The target is a Pru domain-containing protein from Babesia, possibly a single domain of it.

Target sequence: MEGCIHTLFQIRAGKCLVEGDLVQPDLRKGTLALVRTEDQLLRVQWSLRDSLEPEEAFYVFEDAYLVRIDECTDGHVYALRFTENDQELLYWMQETSIGIIKGFVDMVNHTIGYRQDNRECTMMDLE

Starting nanobody, numbered sequentially along the chain: QVQLVESGGGLVQAGGSLRLSCAASGSFSRIFITGWYRQAPGKQRELVAVILNSGITKYADSVEGRSTISSDNAKNTVYLQLSSLKPEDTAVYYCNAHAGEGREVNPENAYWGQGTQVTVSS

Computed backbone of the complex, before any changes:
């Protein structure tokens, strides 16, 4: 039997911490990855860069997506959002190439299969 | 601890239907994801269908249009209705559940049943 988890895409990224209205980067360097389990489920995982085990992992389905947070002008901050419960997780990309970042985001969103017709995607409906 | 018990398997003729049940019991806060998987002899285990506590479902291409996954929260039971059964649907069907709060993965909260045999004769 093959291994239990297959990494599809990964990128250097840290987490963000939220305290009230303040969003700050976690100082630790990490890896954000989309993986597929042996059971054919997709997970978004975050781990410390030298760790073999993810610190966080979340199942994703066609109601999840990554989106850029434009309000963060001094970094590349992205949210993983879930349309069903307004949950979001913030990551700051630790890459200097915007092409690499956009490529990762596009590949993750494509692979998850987010459907804008499911529940209203707030980015499309905001004026 | 969560215990999962599958039932409803058996021998059925091609074109027939079965309803599989996955009953959950034990000490847990809530089940977030329940899935049905199957494994035929000599093949890898594959996803059949999954349902989230929010009602979102996903089906494998091989059973889309011929299967329905649903839940009865009062009984802590998830059902897989299979129809228009084919000999290639013959497999052991396993229930898998992930307990906890929301979508966060905790390996200690993932559970498997023992499986139930479905055999489809031609």
């Amino acid at each position: 039997m093959e291994g239990c988890i297959h990494t599809l895409f990964q990128i250097r990224a840290g987490k963000c911490l939220v305290e009230g209205d303040l969003v700050q980067p976690d100082l630790r360097k990490g890896t954000l990855a989309l993986v597929r389990t042996e059971d054919q489920l997709l997970r978004v995982q975050w781990s410390l860069r030298d760790s073999l085990e993810p610190e966080e992992a979340f199942y994703v389905f066609e109601d999840a997506y990554l989106v850029r947070i434009d309000e963060c002008t001094d970094g590349h901050v992205y949210a993983l959002r879930f349309t069903e419960n307004d949950q979001e997780l913030l990551y700051w990309m630790q890459e200097t190439s915007i092409g690499i970042i956009k490529g990762f985001v596009d590949m993750v969103n494509h692979t998850i299969g987010y459907r804008q017709d499911n529940r209203e995607c707030t980015m499309m409906d905001l004026e | 601890q969560v215990q999962l018990v599958e039932s409803g398997g058996g021998l059925v003729q091609a074109g027939g239907s079965l309803r599989l049940s996955c009953a959950a019991s034990g000490s847990f806060s809530r089940i977030f994801i329940t899935g049905w998987y199957r494994q035929a002899p000599g093949k890898q285990r594959e996803l059949v269908a999954v349902i989230l506590n929010s009602g979102i479902t996903k089906y494998a291409d091989s059973v889309e249009g011929r299967s329905t996954i649903s839940s009865d929260n009062a009984k802590n039971t998830v059902y897989l209705q299979l129809s228009s059964l084919k000999p290639e649907d013959t497999a052991v069907y396993y229930c898998n559940a992930h307990a906890g709060e929301g979508r966060e993965v905790n390996p200690e909260n993932a559970y498997w049943g023992q499986g139930t045999q479905v055999t489809v004769s031609s």

Every structure here is computed, and every gain, loss or tie is a prediction rather than a measurement.

## Round 1: F28Y + H98Q

F28Y + H98Q makes the nanobody more likely to bind, by the model, and becomes the parent sequence. Position 28 in CDR1 has no stable target contact before or after. In CDR3, His98 hydrogen-bonds to and rests against target Tyr59, and Gln98 gives up both interactions. Meanwhile, framework Leu47 gains contact with target Asp39 and Leu41, which may compensate, though neither edit can be credited alone.

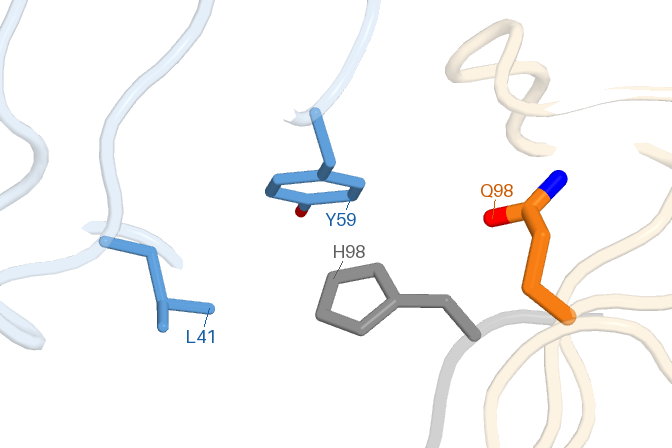
H98Q beside target Leu41 and Tyr59, with the old side chain gray, the new one orange and target residues blue. The close-ups each come from a single predicted structure, whose polar contacts are dashed; the discussion ignores those that don't recur across predictions.

## Round 2: S54Y + K58W

With S54Y + K58W, both in CDR2, the model finds binding less likely. Ser54 only grazes target Glu84, whereas tyrosine lies against it and hydrogen-bonds to Asp63. However, Lys58's contact with target Leu41 disappears, and tryptophan merely brushes Phe61. That loss may outweigh the new hydrogen bond.

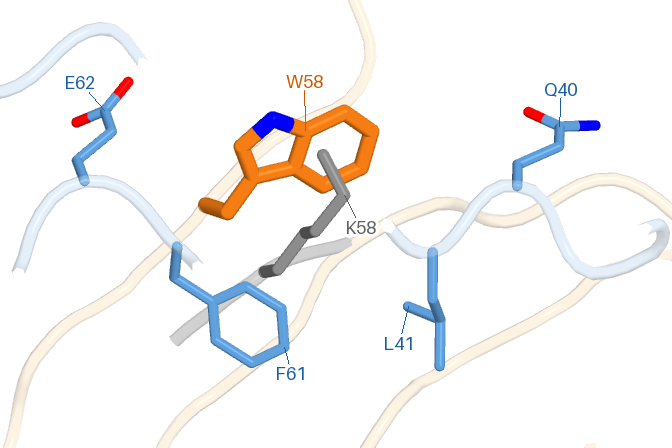
K58W with target Gln40, Leu41, Phe61 and Glu62.

## Round 3: F32R + G102D + V105T

F32R + G102D + V105T lowers the predicted likelihood of binding. Arg32 in CDR1 gains a salt bridge to target Glu84, while Asp102, like glycine, scarcely reaches Gln87. Val105 in CDR3 nestles against target Arg43, Ala57, Phe58 and Tyr59. Threonine keeps its backbone pairing with Ala57 and adds a hydrogen bond there, but loses Arg43 and Phe58, suggesting that a hydroxyl poorly replaces a methyl here.

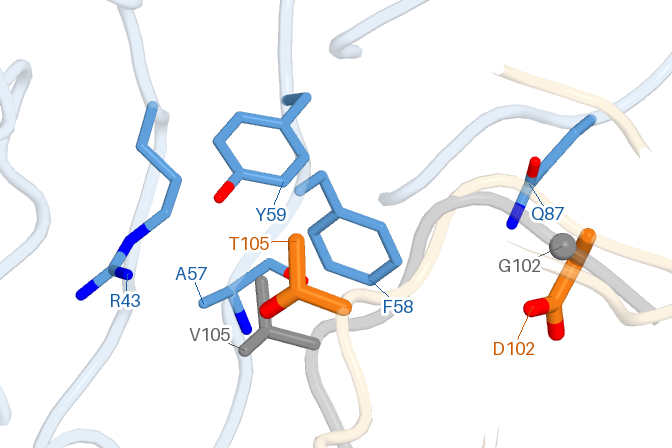
V105T and G102D with target Arg43, Ala57, Phe58, Tyr59 and Gln87.

## Round 4: L52N + S54E

L52N + S54E is less likely to bind than the parent, by the model. The variant has no reliable placement on the target, so only the old contacts offer clues. Polar asparagine replaces a leucine that sits against target Phe61, and Glu54 brings negative charge near target Glu84. Either could be costly.

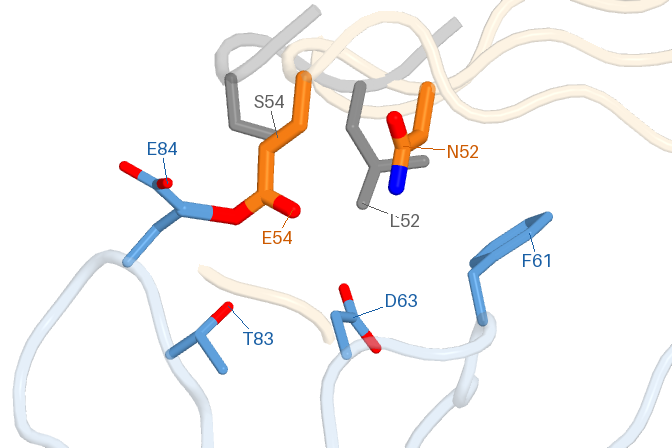
S54E and L52N with target Phe61, Asp63, Thr83 and Glu84.

## Round 5: I33L + E104R + E108L

The model rates I33L + E104R + E108L more likely to bind, making it the new parent. Leu33 in CDR1 touches both target Tyr59 and Phe61, where the parent's isoleucine reaches only Tyr59. Arg104 in CDR3 retains contact with target Phe58 and adds a salt bridge to Glu56, which glutamate cannot do. Position 108 remains without a lasting contact, while binder Gln98 now meets target Tyr59. Fuller coverage of the aromatic rings and better charge matching are both plausible contributors.

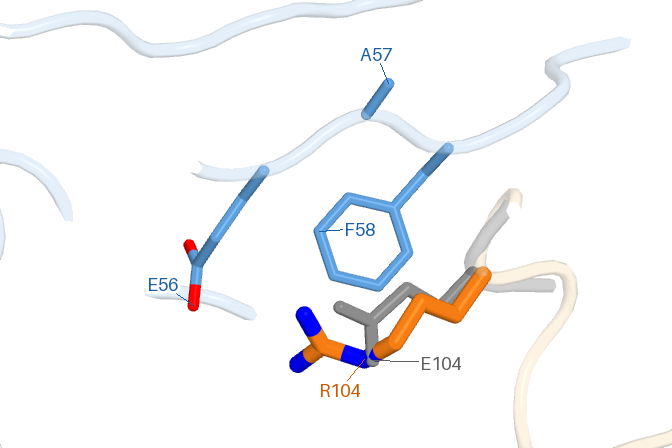
E104R with target Glu56, Ala57 and Phe58.

## Round 6: S54D + Q98Y

After S54D + Q98Y, the nanobody is far less likely to bind, by the model, and no dependable complex emerges. Aspartate replaces a serine lying against target Glu84, inviting charge repulsion. Tyrosine may also be too bulky for the space Gln98 occupies beside target Tyr59.

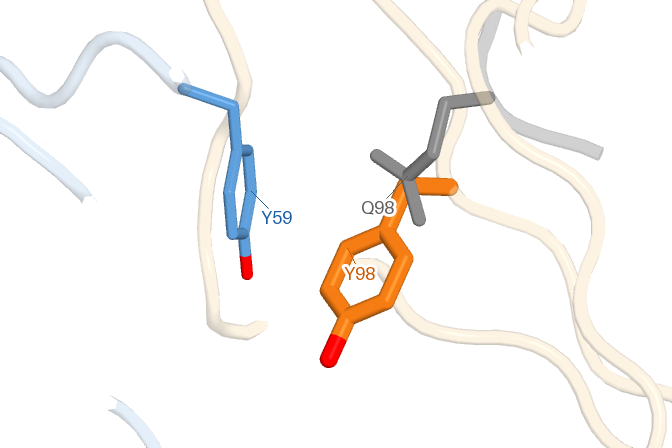
Q98Y beside target Tyr59.

## Round 7: I56M + G102L + R103L

I56M + G102L + R103L makes binding far less likely in the model, leaving the docking uncertain. In the parent, CDR2's Ile56 covers target Phe61, Glu62 and Asp63, and Gly102's backbone hydrogen-bonds to target Gln87. Binder Arg103 pairs backbones with target Tyr59, forms a salt bridge with Asp63 and leans on Phe82. Leucine cannot supply that salt bridge, and replacing the flexible glycine may strain the loop.

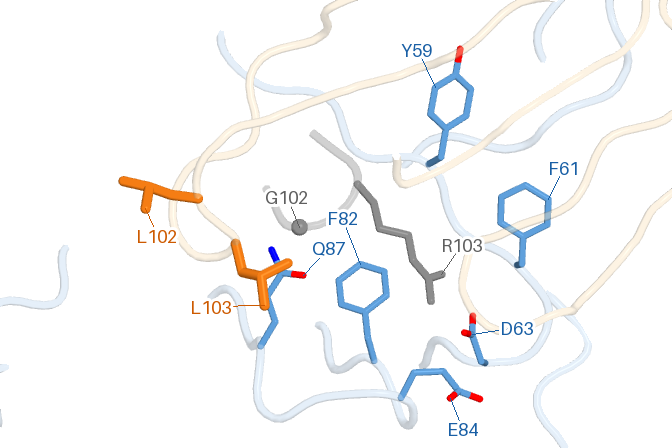
R103L and G102L overlaid on the parent's pose, with target Tyr59, Phe61, Asp63, Phe82, Glu84 and Gln87.

## Round 8: K58H + V105L

K58H + V105L leaves the predicted likelihood of binding about the same, and the parent stays. His58 keeps target Leu41 and adds Phe61. Leu105 loses target Phe58 but retains Arg43, Tyr59 and the backbone pairing with Ala57. Binder Gln98 slips off target Tyr59, and Arg103 trades its backbone pairing for another hydrogen bond to that residue's backbone. Gains and losses appear to balance.

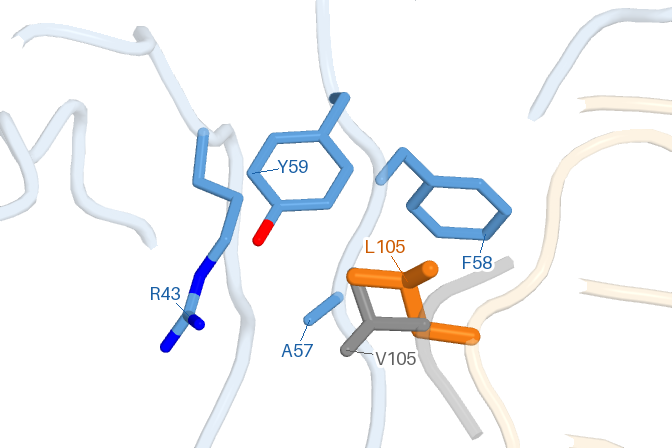
V105L with target Arg43, Ala57, Phe58 and Tyr59.

## Round 9: I56H + R104N

Binding is less likely with I56H + R104N, by the model. His56 keeps target Asp63 but exchanges Phe61 and Glu62 for Glu84. Asn104 holds target Phe58 without the salt bridge to Glu56. Binder Arg103 also loses its backbone pairing with target Tyr59, and Val105 loses target Arg43, so the cost may come from a general loosening of CDR3.

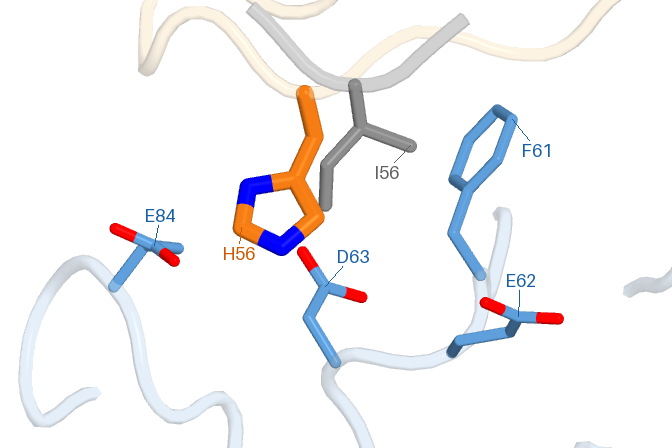
I56H with target Phe61, Glu62, Asp63 and Glu84.

## Round 10: V50W + G102T + R103W

V50W + G102T + R103W comes out less likely to bind in the model. Trp50 in CDR2 adds target Leu41 to valine's Phe61 contact. Trp103 keeps the backbone pairing and spreads across target Tyr59, Phe61, Phe82 and Glu84, but offers Asp63 a hydrogen bond in place of a salt bridge. Thr102 touches target Gln87 without glycine's backbone bond. The added bulk may displace neighbors, since binder Leu33 loses target Tyr59 and binder Ile56 loses target Asp63.

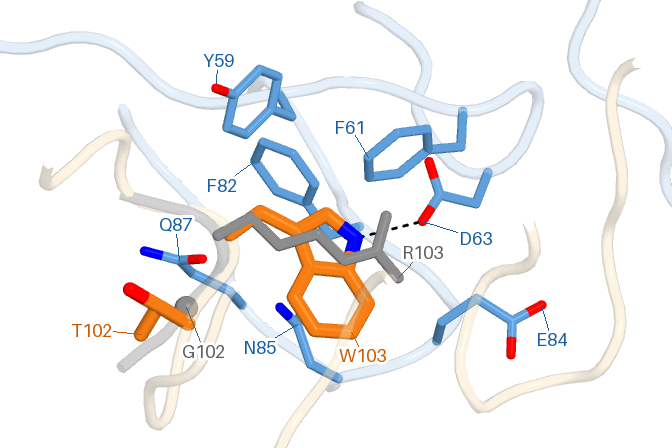
R103W and G102T with target Tyr59, Phe61, Asp63, Phe82, Glu84 and Gln87.

## Round 11: L52M + K58Q + V105T

The model judges L52M + K58Q + V105T less likely to bind. Met52 preserves leucine's contact with target Phe61. Gln58 leaves target Leu41 for Phe61 and a hydrogen bond to the Gln40 backbone, while binder Val50 picks up Leu41. Thr105 again loses target Arg43 and Phe58, supporting the inference that this position prefers a nonpolar side chain.

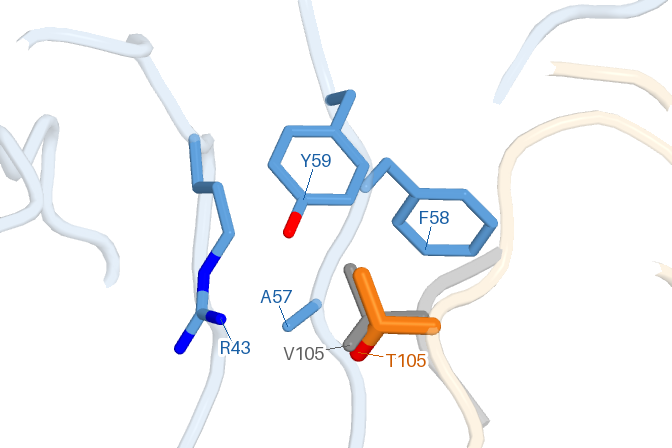
V105T with target Arg43, Ala57, Phe58 and Tyr59.

## Round 12: F32Y + Q98E + R103G

F32Y + Q98E + R103G is far less likely to bind, by the model, which cannot settle on a binding mode. Phe32 and Gln98 both rest on target Tyr59 in the parent, and one gains a hydroxyl while the other gains a charge. Gly103 has no side chain to reach target Asp63 or Phe82, a likely contributor to the drop.

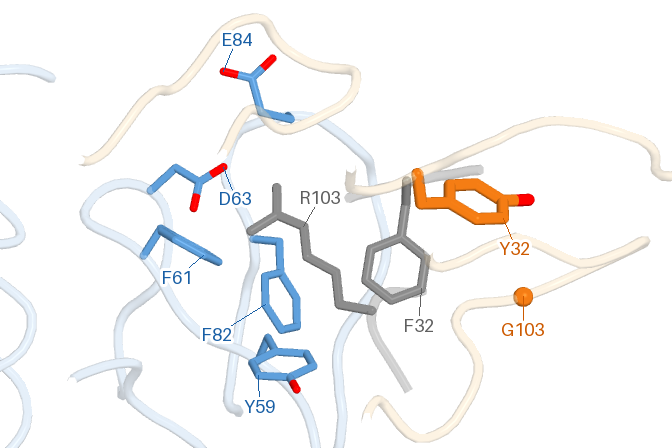
R103G and F32Y overlaid on the parent's pose, with target Tyr59, Phe61, Asp63, Phe82 and Glu84.

## Round 13: Y28F + Q98H + R104E

Y28F + Q98H + R104E is about as likely to bind as the parent, by the model, and is not adopted. All three restore starting residues. Position 28 still lacks a stable contact, and His98 touches target Tyr59 as glutamine does. Glu104 keeps target Phe58, which binder Arg103 now also reaches, but forfeits the Glu56 salt bridge. That bridge therefore appears dispensable in this combination.

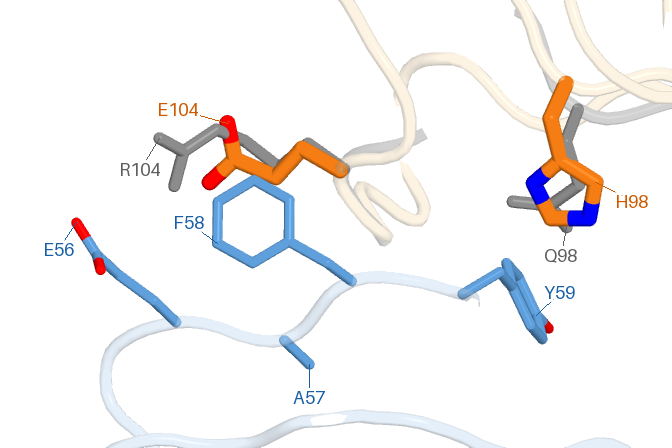
R104E and Q98H with target Glu56, Ala57, Phe58 and Tyr59.

## Round 14: L33R + G102Y

With L33R + G102Y, predicted binding becomes far less likely, and no trustworthy pose remains. Arginine puts a long, charged side chain where leucine fits against target Tyr59 and Phe61. Tyr102 may additionally disturb the backbone geometry that lets glycine bond to target Gln87.

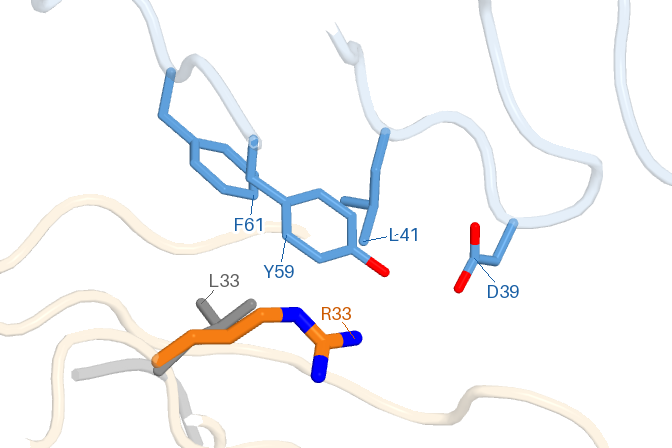
L33R with target Asp39, Leu41, Tyr59 and Phe61.

## Round 15: R103P + R104H

The model finds R103P + R104H far less likely to bind and cannot place it with confidence. The edits remove the arginines that form salt bridges with target Asp63 and Glu56. Proline also lacks an amide hydrogen and restricts the backbone, which could disrupt pairing with target Tyr59. Round 13 tolerates losing Arg104, so position 103 is the stronger suspect.

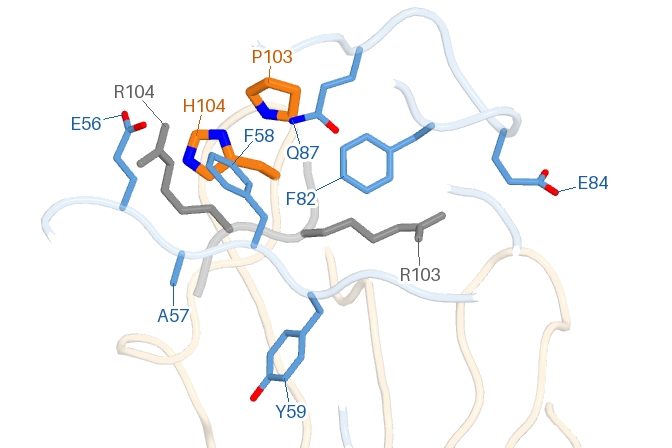
R103P and R104H overlaid on the parent's pose, with target Glu56, Phe58, Tyr59, Phe82 and Glu84.

## Round 16: L33R + L52Y + S54E

L33R + L52Y + S54E leaves the nanobody far less likely to bind, by the model, with its position on the target unresolved. Both leucines that touch target Phe61 give way to larger, more polar residues, and an acid again replaces the serine beside target Glu84. Crowding and repulsion are possible causes that this combination cannot separate.

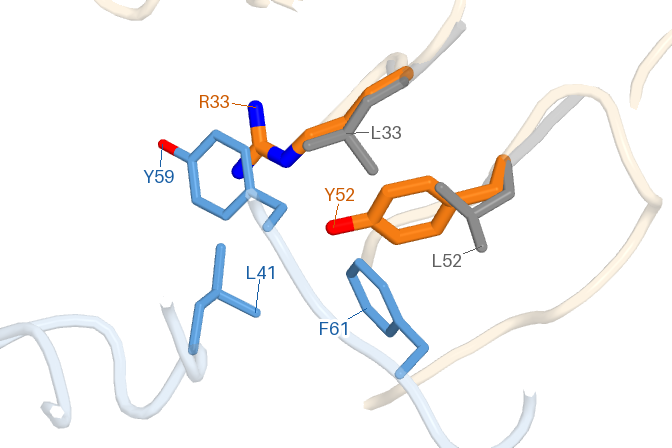
L52Y and L33R overlaid on the parent's pose, with target Leu41, Tyr59 and Phe61.

## Round 17: L108E + N109Y + A110D

L108E + N109Y + A110D raises the predicted likelihood of binding and is kept. None of these CDR3 positions contacts the target consistently, before or after, although binder Lys58 gains target Phe61. The contacts do not readily explain the improvement, and an effect on loop shape is only a possibility.

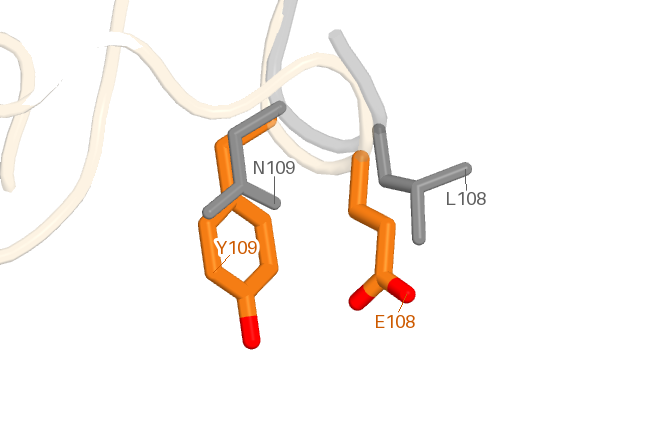
L108E and N109Y, with no target residue close enough to be drawn.

## What the predictions favor

The best design carries F28Y + I33L + H98Q + E104R + N109Y + A110D, with position 108 back at glutamate. By the model, it is far more likely to bind than the starting nanobody, with moderate confidence in the interface.

Final sequence: QVQLVESGGGLVQAGGSLRLSCAASGSYSRIFLTGWYRQAPGKQRELVAVILNSGITKYADSVEGRSTISSDNAKNTVYLQLSSLKPEDTAVYYCNAQAGEGRRVNPEYDYWGQGTQVTVSS

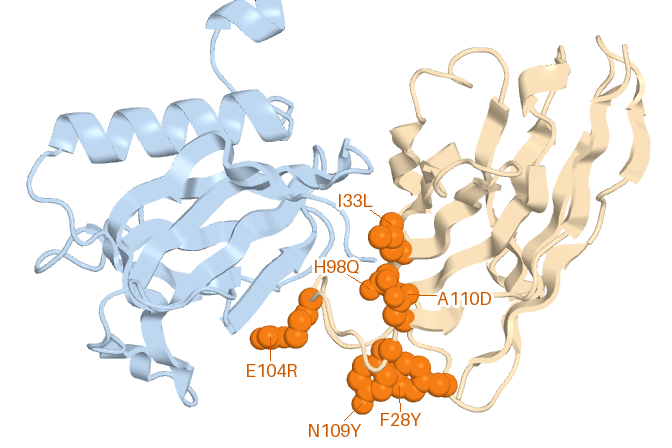
The final complex, with the target pale blue, the binder pale orange and side chains that differ from the start as orange spheres.

The predictions favor a CDR3 whose backbone pairs with the target strand at Ala57 and Tyr59, through binder positions 105 and 103. They prefer arginine at 103, reaching target Asp63 and Phe82, flexible glycine at 102, and nonpolar valine or leucine at 105. Arginine at 104 complements target Glu56 but appears optional.

Target Tyr59 and Phe61 call for mostly hydrophobic cover, supplied by binder Phe32, Leu33, Val50 and Leu52, with glutamine or histidine at 98. Around this core, binder Tyr37, Leu47 and Lys58 cover target Asp39 and Leu41 between them, binder Ile56 meets target Glu62 and Asp63, and small, neutral Ser54 hydrogen-bonds to target Glu84.

The predictions argue against acids at binder position 54, arginine at 33, threonine at 105 and replacement of Gly102 or Arg103, although each was tested only alongside other edits. Extra bulk or a new polar bond tends not to pay when it comes at the expense of existing packing.